# Reshaping a nanobody against a Rhizocola hellebori peptidase domain

Target sequence: MVLLLARRVLLVVRVSGPSMLPTFEHGDAVLAVRRGLGKRLRPGDIVVCRLPPAARGPDSLVIKRIREVDSDQVFLVGDGPHSYDSRQFGPIAAGHVVGRVIAHLRL

Starting nanobody: QVQLQESGGGLVQPGGSLRLSCAASGFTFSDYSMRWYRQAPGEEREFVAFIRKKGTWTNYADSVKGRFTISRDNGKNTLYLQMNSLKPEDTAVYFCVAEDEDGEYSWGQGTQVTVSS

Our target comes from a Peptidase S24/S26A/S26B/S26C domain-containing protein of Rhizocola hellebori. Both chains are numbered sequentially, without an antibody scheme. Every structure and every effect on binding here comes from computation, not experiment.

The site has an acidic stretch, E68, D70 and D72, and a less polar patch around F75, F89, G90 and P91. The binder's CDR2 spans both, while its R35 and framework residues Y37 and F47 hydrogen-bond to the target's backbone. Each step modifies the incumbent, the best design so far.

## R35I/Y105W

We begin with binder R35, in CDR1, which hydrogen-bonds to the backbone of target F89 and P91, and Y105, in CDR3, which rests against target A54. For the R35I/Y105W variant, binding probably deteriorates sharply. No reliable pose emerges. Isoleucine cannot supply arginine's hydrogen bonds, though the bulkier tryptophan may share the blame.

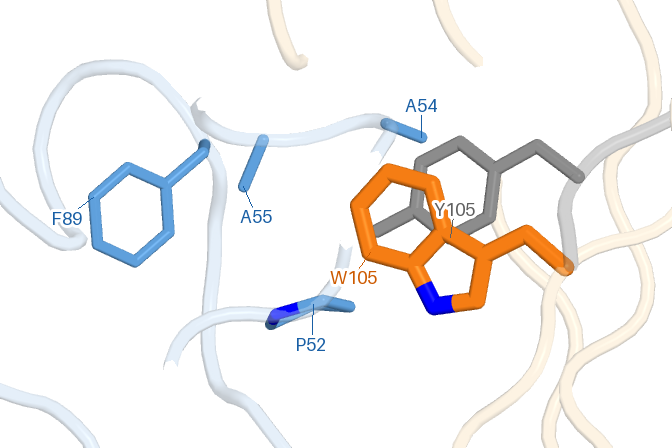
Y105W near target P52, A54 and F89, with the old side chain gray, the new one orange and the target blue. Throughout, dashed lines are the polar contacts of just the one model drawn; a bond that most other predictions lack is treated as absent in the text.

## R35Y/N59R

Here R35 gives up the same backbone partners, and CDR2's N59 leaves its hydrogen bond to target E68 and its contacts with F75 and P91. Under R35Y/N59R, predicted binding is worse. The pose is again uncertain. Both variants so far remove R35, which hints that it matters, but neither swaps it alone.

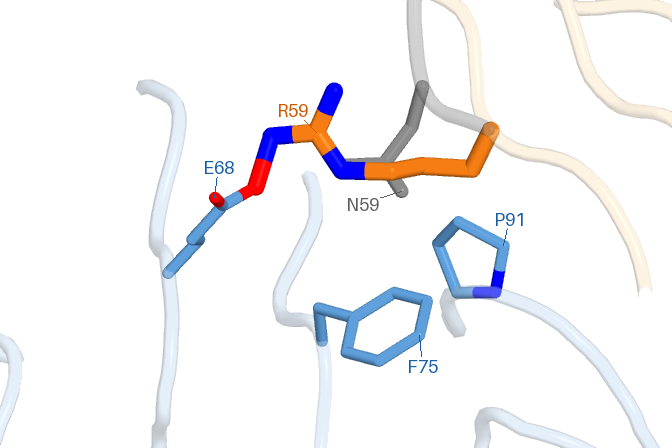
N59R beside target E68, F75 and P91.

## R52N/G103A

Binder R52, in CDR2, forms salt bridges with target D70 and D72 and a hydrogen bond to S71. CDR3's G103 only grazes target P52 and A54. With R52N/G103A, predicted affinity rises, and we have a new incumbent.

N52 hydrogen-bonds to target D70, and A103 brushes P53, A93 and H96. Binder R35 trades the F89 backbone for target Q73, while Y37 and E44 reach target A54 and R56. Perhaps this wider contact outweighs the lost salt bridges, but we cannot credit either swap alone.

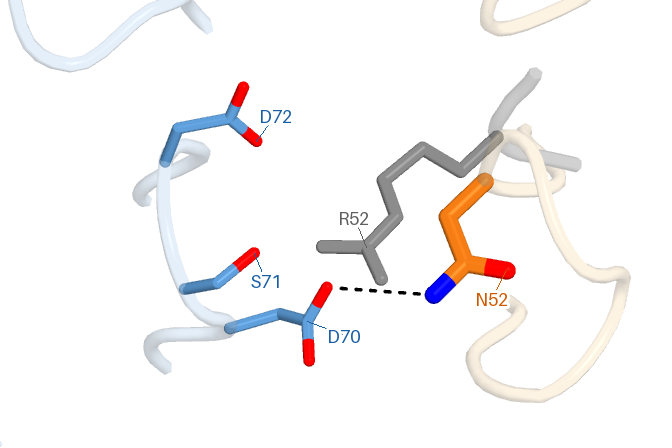
R52N beside target D70, S71 and D72.

## W57M

CDR2's W57 lies across target E68, D70, Q73 and P91, and hydrogen-bonds to E68. For the W57M variant, binding probably deteriorates. Methionine keeps contact only with E68 and D70, and binder D62 loses its salt bridge to target R67. The indole likely offers both breadth and a hydrogen-bond donor, which methionine lacks.

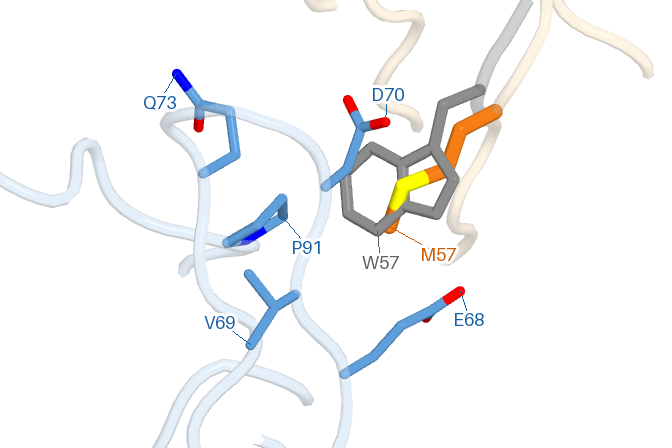
W57M with target E68, D70, Q73 and P91.

## N59F

Binder N59 currently hydrogen-bonds to target E68 and touches F75. Under N59F, predicted binding is better, and the swap is carried forward.

The pose shifts, and the ring meets target F75, S86, R87, G90 and P91. Binder K53 gains a salt bridge to target D72 and E99 a hydrogen bond to the A93 backbone, while Y37 and F47 lose their backbone bonds. Covering this patch with a nonpolar ring plausibly pays for those losses.

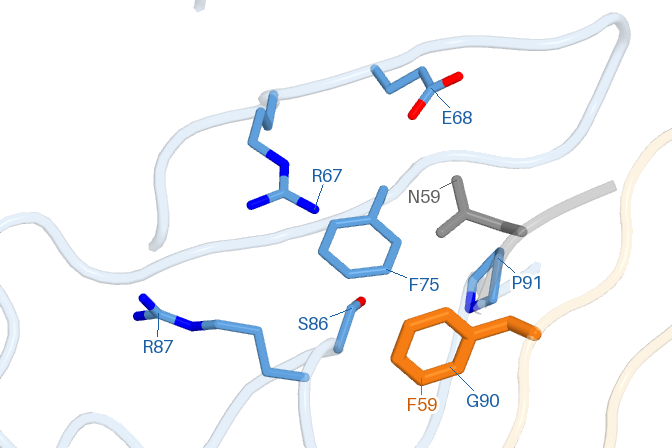
N59F among target F75, S86, R87, G90 and P91.

## S33N/E101S

CDR1's S33 skims target Q73. CDR3's E101 sits against target D72, despite their like charges, and shares a backbone hydrogen bond with G95. With S33N/E101S, predicted affinity falls steeply.

N33 hydrogen-bonds to target D72, but S101 has no lasting contact. In the shifted pose, binder F59 loses target R87 and G90, and E99 loses its backbone bond. Any relief of charge repulsion apparently fails to compensate.

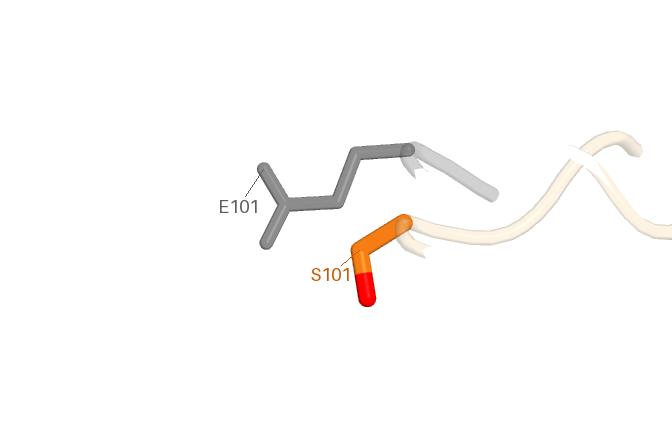
E101S, with the old binder overlaid on the new pose and no target residue near enough to draw.

## K53I/F59Y/Y105F

These swaps involve binder K53, paired with target D72; F59, on the patch around F75; and Y105, now touching target P53 and hydrogen-bonding to H96. For the K53I/F59Y/Y105F variant, binding probably deteriorates greatly.

I53 makes no stable contact, Y59 retains the patch except S86, and F105 moves to target P52 and A54. The lost salt bridge and hydrogen bond may explain it, though Y59 is not cleared.

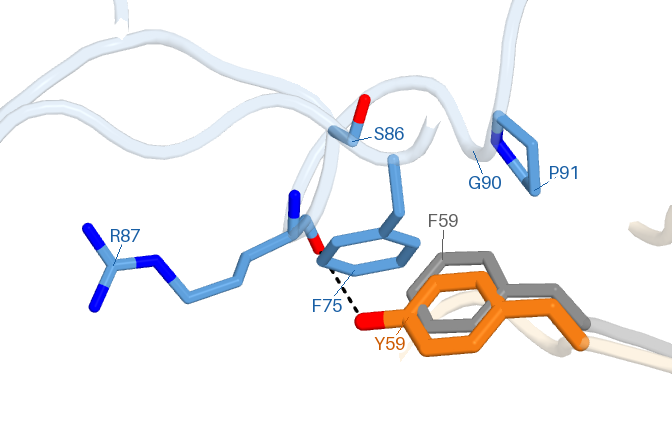
F59Y with target F75, S86, R87, G90 and P91.

## N52D/Y105K

Binder N52 hydrogen-bonds to target D70, and Y105 lies against P53 and H96. Under N52D/Y105K, predicted binding is much worse, with no dependable pose. Aspartate would bring a negative charge up to D70, and lysine removes a ring; either could be responsible.

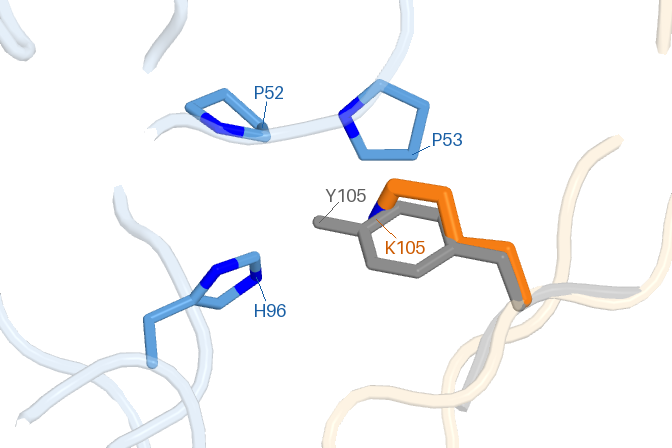
Y105K overlaid on the earlier pose, near target P52, P53 and H96.

## E99D/Y105R

CDR3's E99 hydrogen-bonds to target H96 and the A93 backbone, and Y105 also holds H96. With E99D/Y105R, predicted affinity drops heavily. Neither new residue keeps a steady partner, and the pose shifts. Aspartate may be too short, and arginine a poor substitute for the ring.

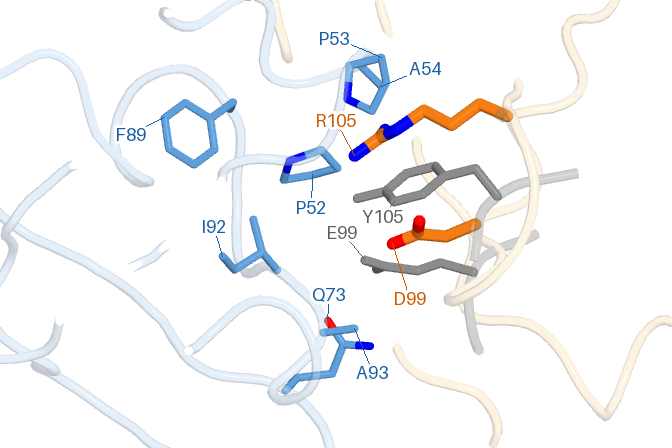
E99D and Y105R near target P53, A54, Q73 and A93.

## S33P/E101D/Y105G

We return to binder S33, at the edge of target Q73; E101, against D72 and G95; and Y105, against P53 and H96. For the S33P/E101D/Y105G variant, binding probably weakens severely.

In a shifted pose, P33 rests against target Q73 and D101 against A54, while G105 has no stable partner. Binder A103 also leaves target G95 and H96, suggesting that CDR3 has lost its footing.

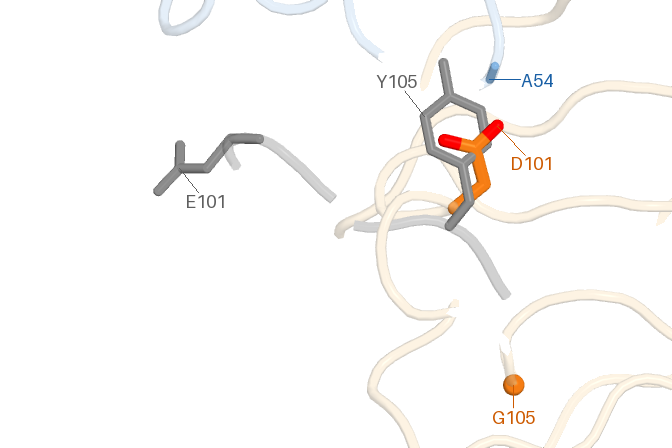
E101D and Y105G near target A54, with the old binder overlaid on the new pose.

## W57Y/E101R

Binder W57 now covers target E68, D70, Q73, F75 and P91, while E101 faces the like-charged D72. Under W57Y/E101R, predicted binding is far worse.

Y57 reaches only P91, and binder N52 loses its bond to target D70. R101 keeps the backbone bond to target G95 but forms no salt bridge with D72. As with methionine, reduced coverage at 57 is a likely contributor.

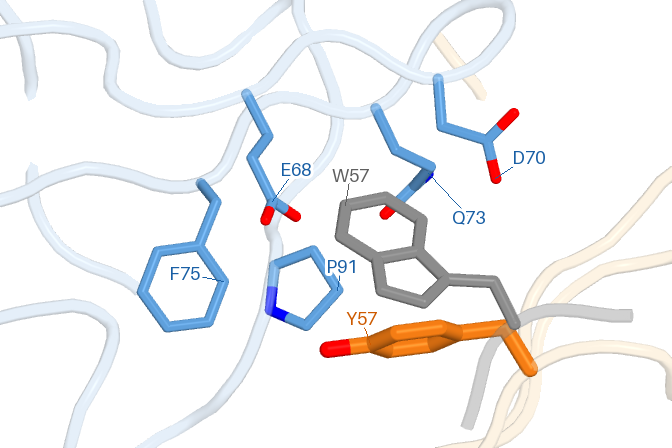
W57Y with target E68, D70, Q73, F75 and P91.

## E99W/E101W/D102H

All these swaps fall in CDR3, where E99 engages target A93 and H96, E101 meets D72 and G95, and D102 grazes G95. With E99W/E101W/D102H, predicted affinity plunges. No trustworthy pose results, so we can only suspect crowding by the rings or the loss of polar contacts.

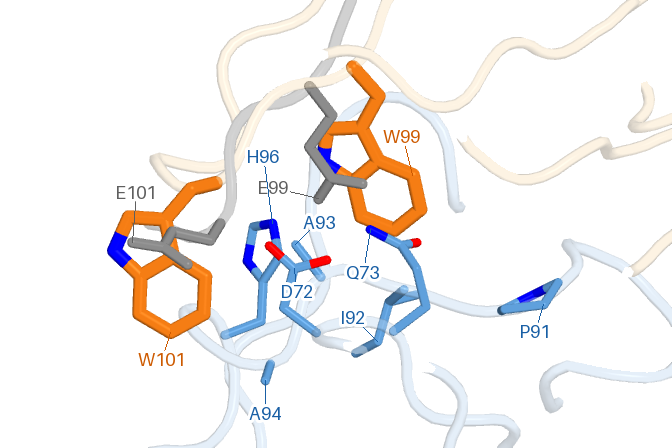
E99W and E101W near target D72, Q73, A93 and H96.

## S33N/N52R

Binder S33 lightly touches target Q73, and N52 hydrogen-bonds to D70. For the S33N/N52R variant, binding probably deteriorates sharply.

N33 skims target D72 and Q73, and R52 recovers its original salt bridges to D70 and D72. But the pose shifts: binder K53 loses D72, Y37 loses A54, and W57 loses F75. Arginine may favor a seating that costs more than its salt bridges earn, though it is not isolated here.

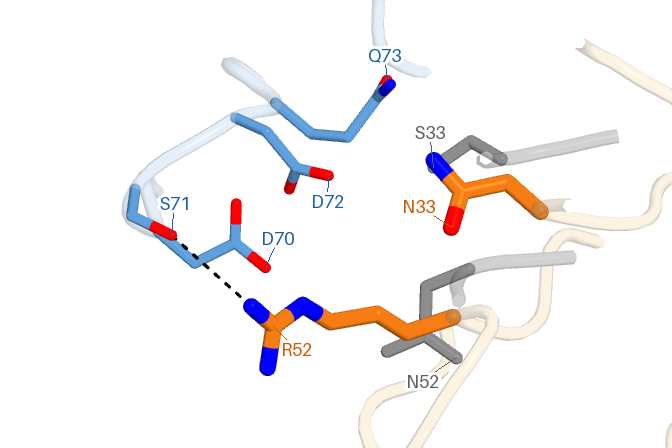
N52R and S33N beside target D70, S71, D72 and Q73.

## S33N/T58I/F59N

Binder S33 again skims target Q73, CDR2's T58 has no regular partner, and F59 covers the patch from F75 to P91. Under S33N/T58I/F59N, predicted binding is better, and this becomes the incumbent.

N33 brushes target D72 and Q73, I58 stays out of steady contact, and N59 touches F75 and P91. As the pose shifts, binder F47 gains target Q88 and P91, and W57 hydrogen-bonds to E68, while K53 loses D72 and E99 loses A93. These contacts do not clearly explain the gain. Since F59 helped earlier, the preference at 59 may depend on its neighbors.

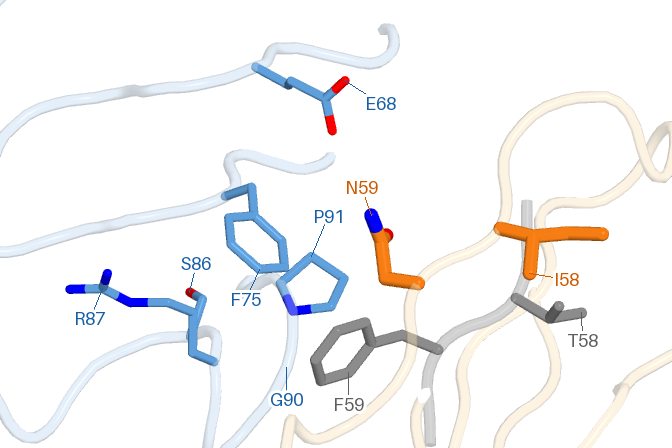
F59N and T58I near target E68, F75, R87 and P91.

## F50Y/N59R/E99A

CDR2's F50 lies against target Q73 and P91, N59 touches F75 and P91, and E99 now hydrogen-bonds to Q73. With F50Y/N59R/E99A, predicted affinity falls a long way.

Y50 keeps the same partners, and R59 adds a salt bridge to target E68. However, A99 disengages, binder W57 loses its bond to E68, and D62 loses its backbone bond to target R87. The new salt bridge may displace more useful interactions.

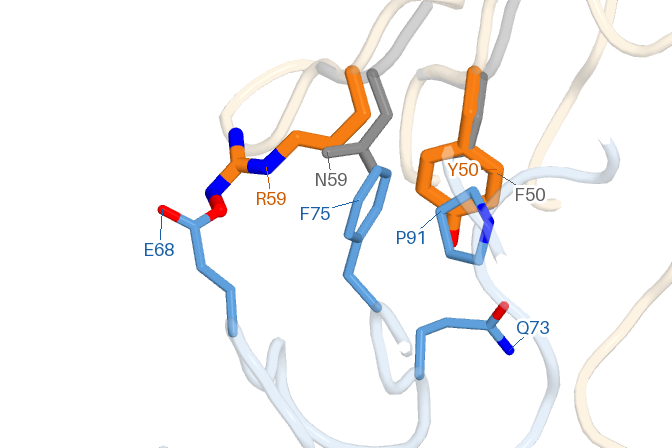
N59R and F50Y with target E68, Q73, F75 and P91.

## K53V/N59D/E99R

Binder K53 now lacks a steady partner, while N59 touches target F75 and P91 and E99 holds Q73. For the K53V/N59D/E99R variant, binding probably deteriorates greatly. The pose is unresolved. Aspartate near target E68 could be repelled, but the charge reversal at 99 is also suspect.

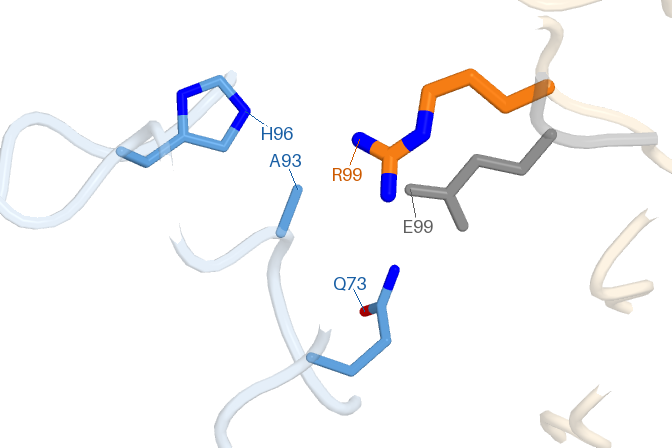
E99R overlaid on the earlier pose, near target Q73, A93 and H96.

## R35W/E99N/Y105L

Binder R35 hydrogen-bonds to target Q73 and the P91 backbone, E99 also bonds to Q73, and Y105 rests against A54. Under R35W/E99N/Y105L, predicted binding is much worse. L105 preserves the A54 contact, but W35 merely grazes P91 and N99 finds no stable partner. Dismantling the hydrogen bonds around Q73 is the likely cost.

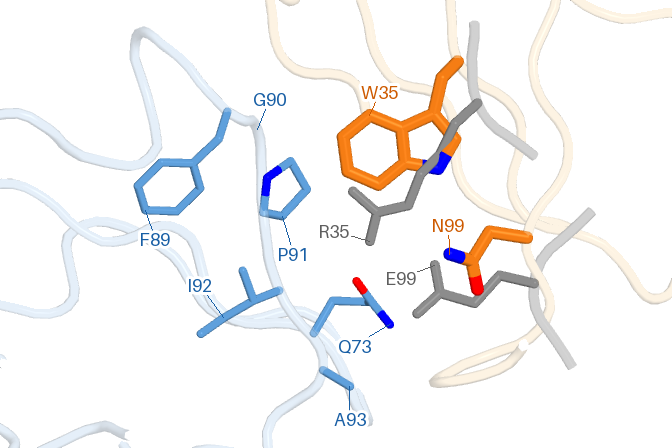
R35W and E99N near target Q73, F89, P91 and A93.

## N59Y

This swap changes only binder N59, against target F75 and P91. With N59Y, predicted affinity falls steeply.

Tyrosine keeps those contacts and hydrogen-bonds to target E68, and binder K53 regains D72. Yet W57 loses target F75, and D62 loses R87. The ring may unsettle its neighbors in this setting. Size alone is no explanation, since phenylalanine helped in an earlier design.

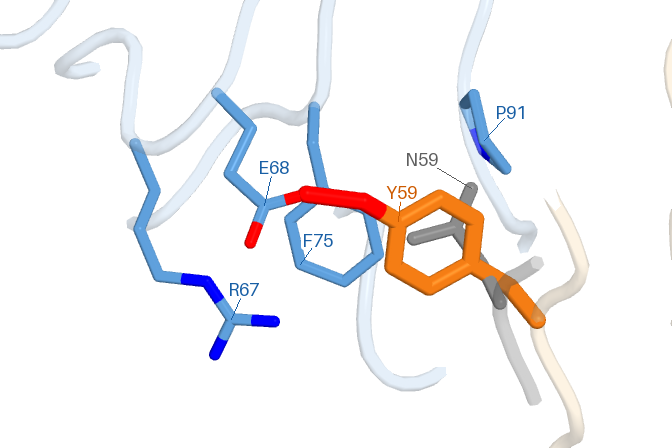
N59Y with target R67, E68, F75 and P91.

## R35H/N52L

Binder R35 holds target Q73 and the P91 backbone, and N52 holds D70. For the R35H/N52L variant, binding probably deteriorates. The nanobody adopts a different pose, with H35 skimming target A54 and L52 lying against Q73 and P91. The original hydrogen bonds may have helped fix its orientation.

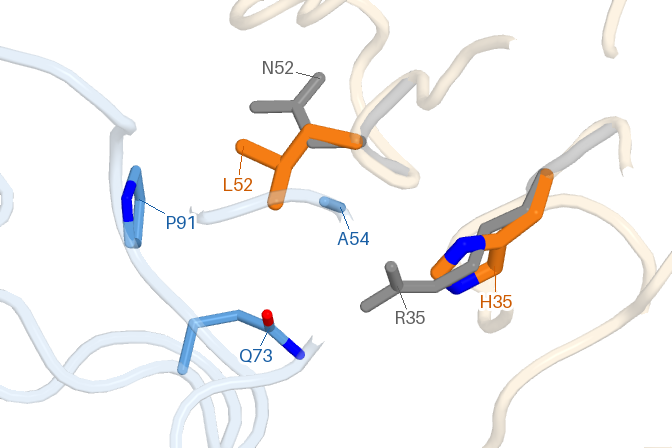
R35H and N52L near target A54, Q73 and P91, with the old binder overlaid on the new pose.

## What this target wants

The best design overall carries S33N, R52N, T58I and G103A, with position 59 back at asparagine. Its modelled interface is confident, and its predicted binding is far better than the start's.

Final nanobody: QVQLQESGGGLVQPGGSLRLSCAASGFTFSDYNMRWYRQAPGEEREFVAFINKKGTWINYADSVKGRFTISRDNGKNTLYLQMNSLKPEDTAVYFCVAEDEDAEYSWGQGTQVTVSS

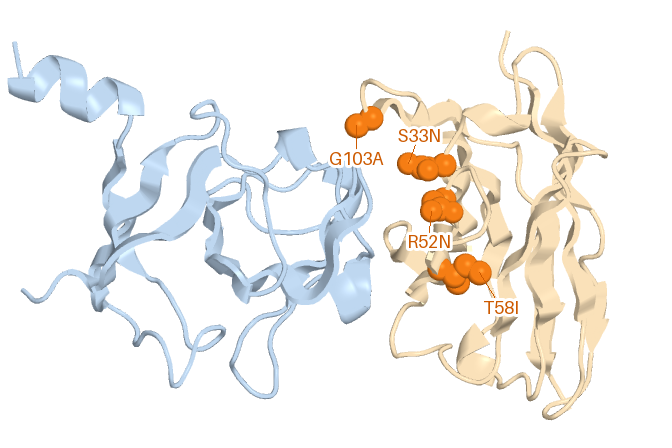
The final complex, with the target pale blue, the binder pale orange and side chains that differ from the start as orange spheres.

The predictions favor a broad aromatic surface, with binder F47, F50 and W57 gathered around target P91. Tryptophan at 57 has direct support from a single swap, and it also hydrogen-bonds to target E68. Around this core, they favor arginine at 35 for target Q73 and the P91 backbone, asparagine at 52 for D70, and glutamate at 99 for Q73. Tyrosine at 105, along with framework Y37, covers target A54. Those four preferences, at 35, 52, 99 and 105, rest on combined swaps and are less certain.

Position 59 depends on context: phenylalanine helps in one setting, while asparagine serves in the best design. The predictions disfavor tyrosine there, and no variant with a charged residue at 59 improves. They also argue against shrinking W57, removing R35's hydrogen bonds, or adding salt bridges to the acidic stretch at the expense of neighboring contacts.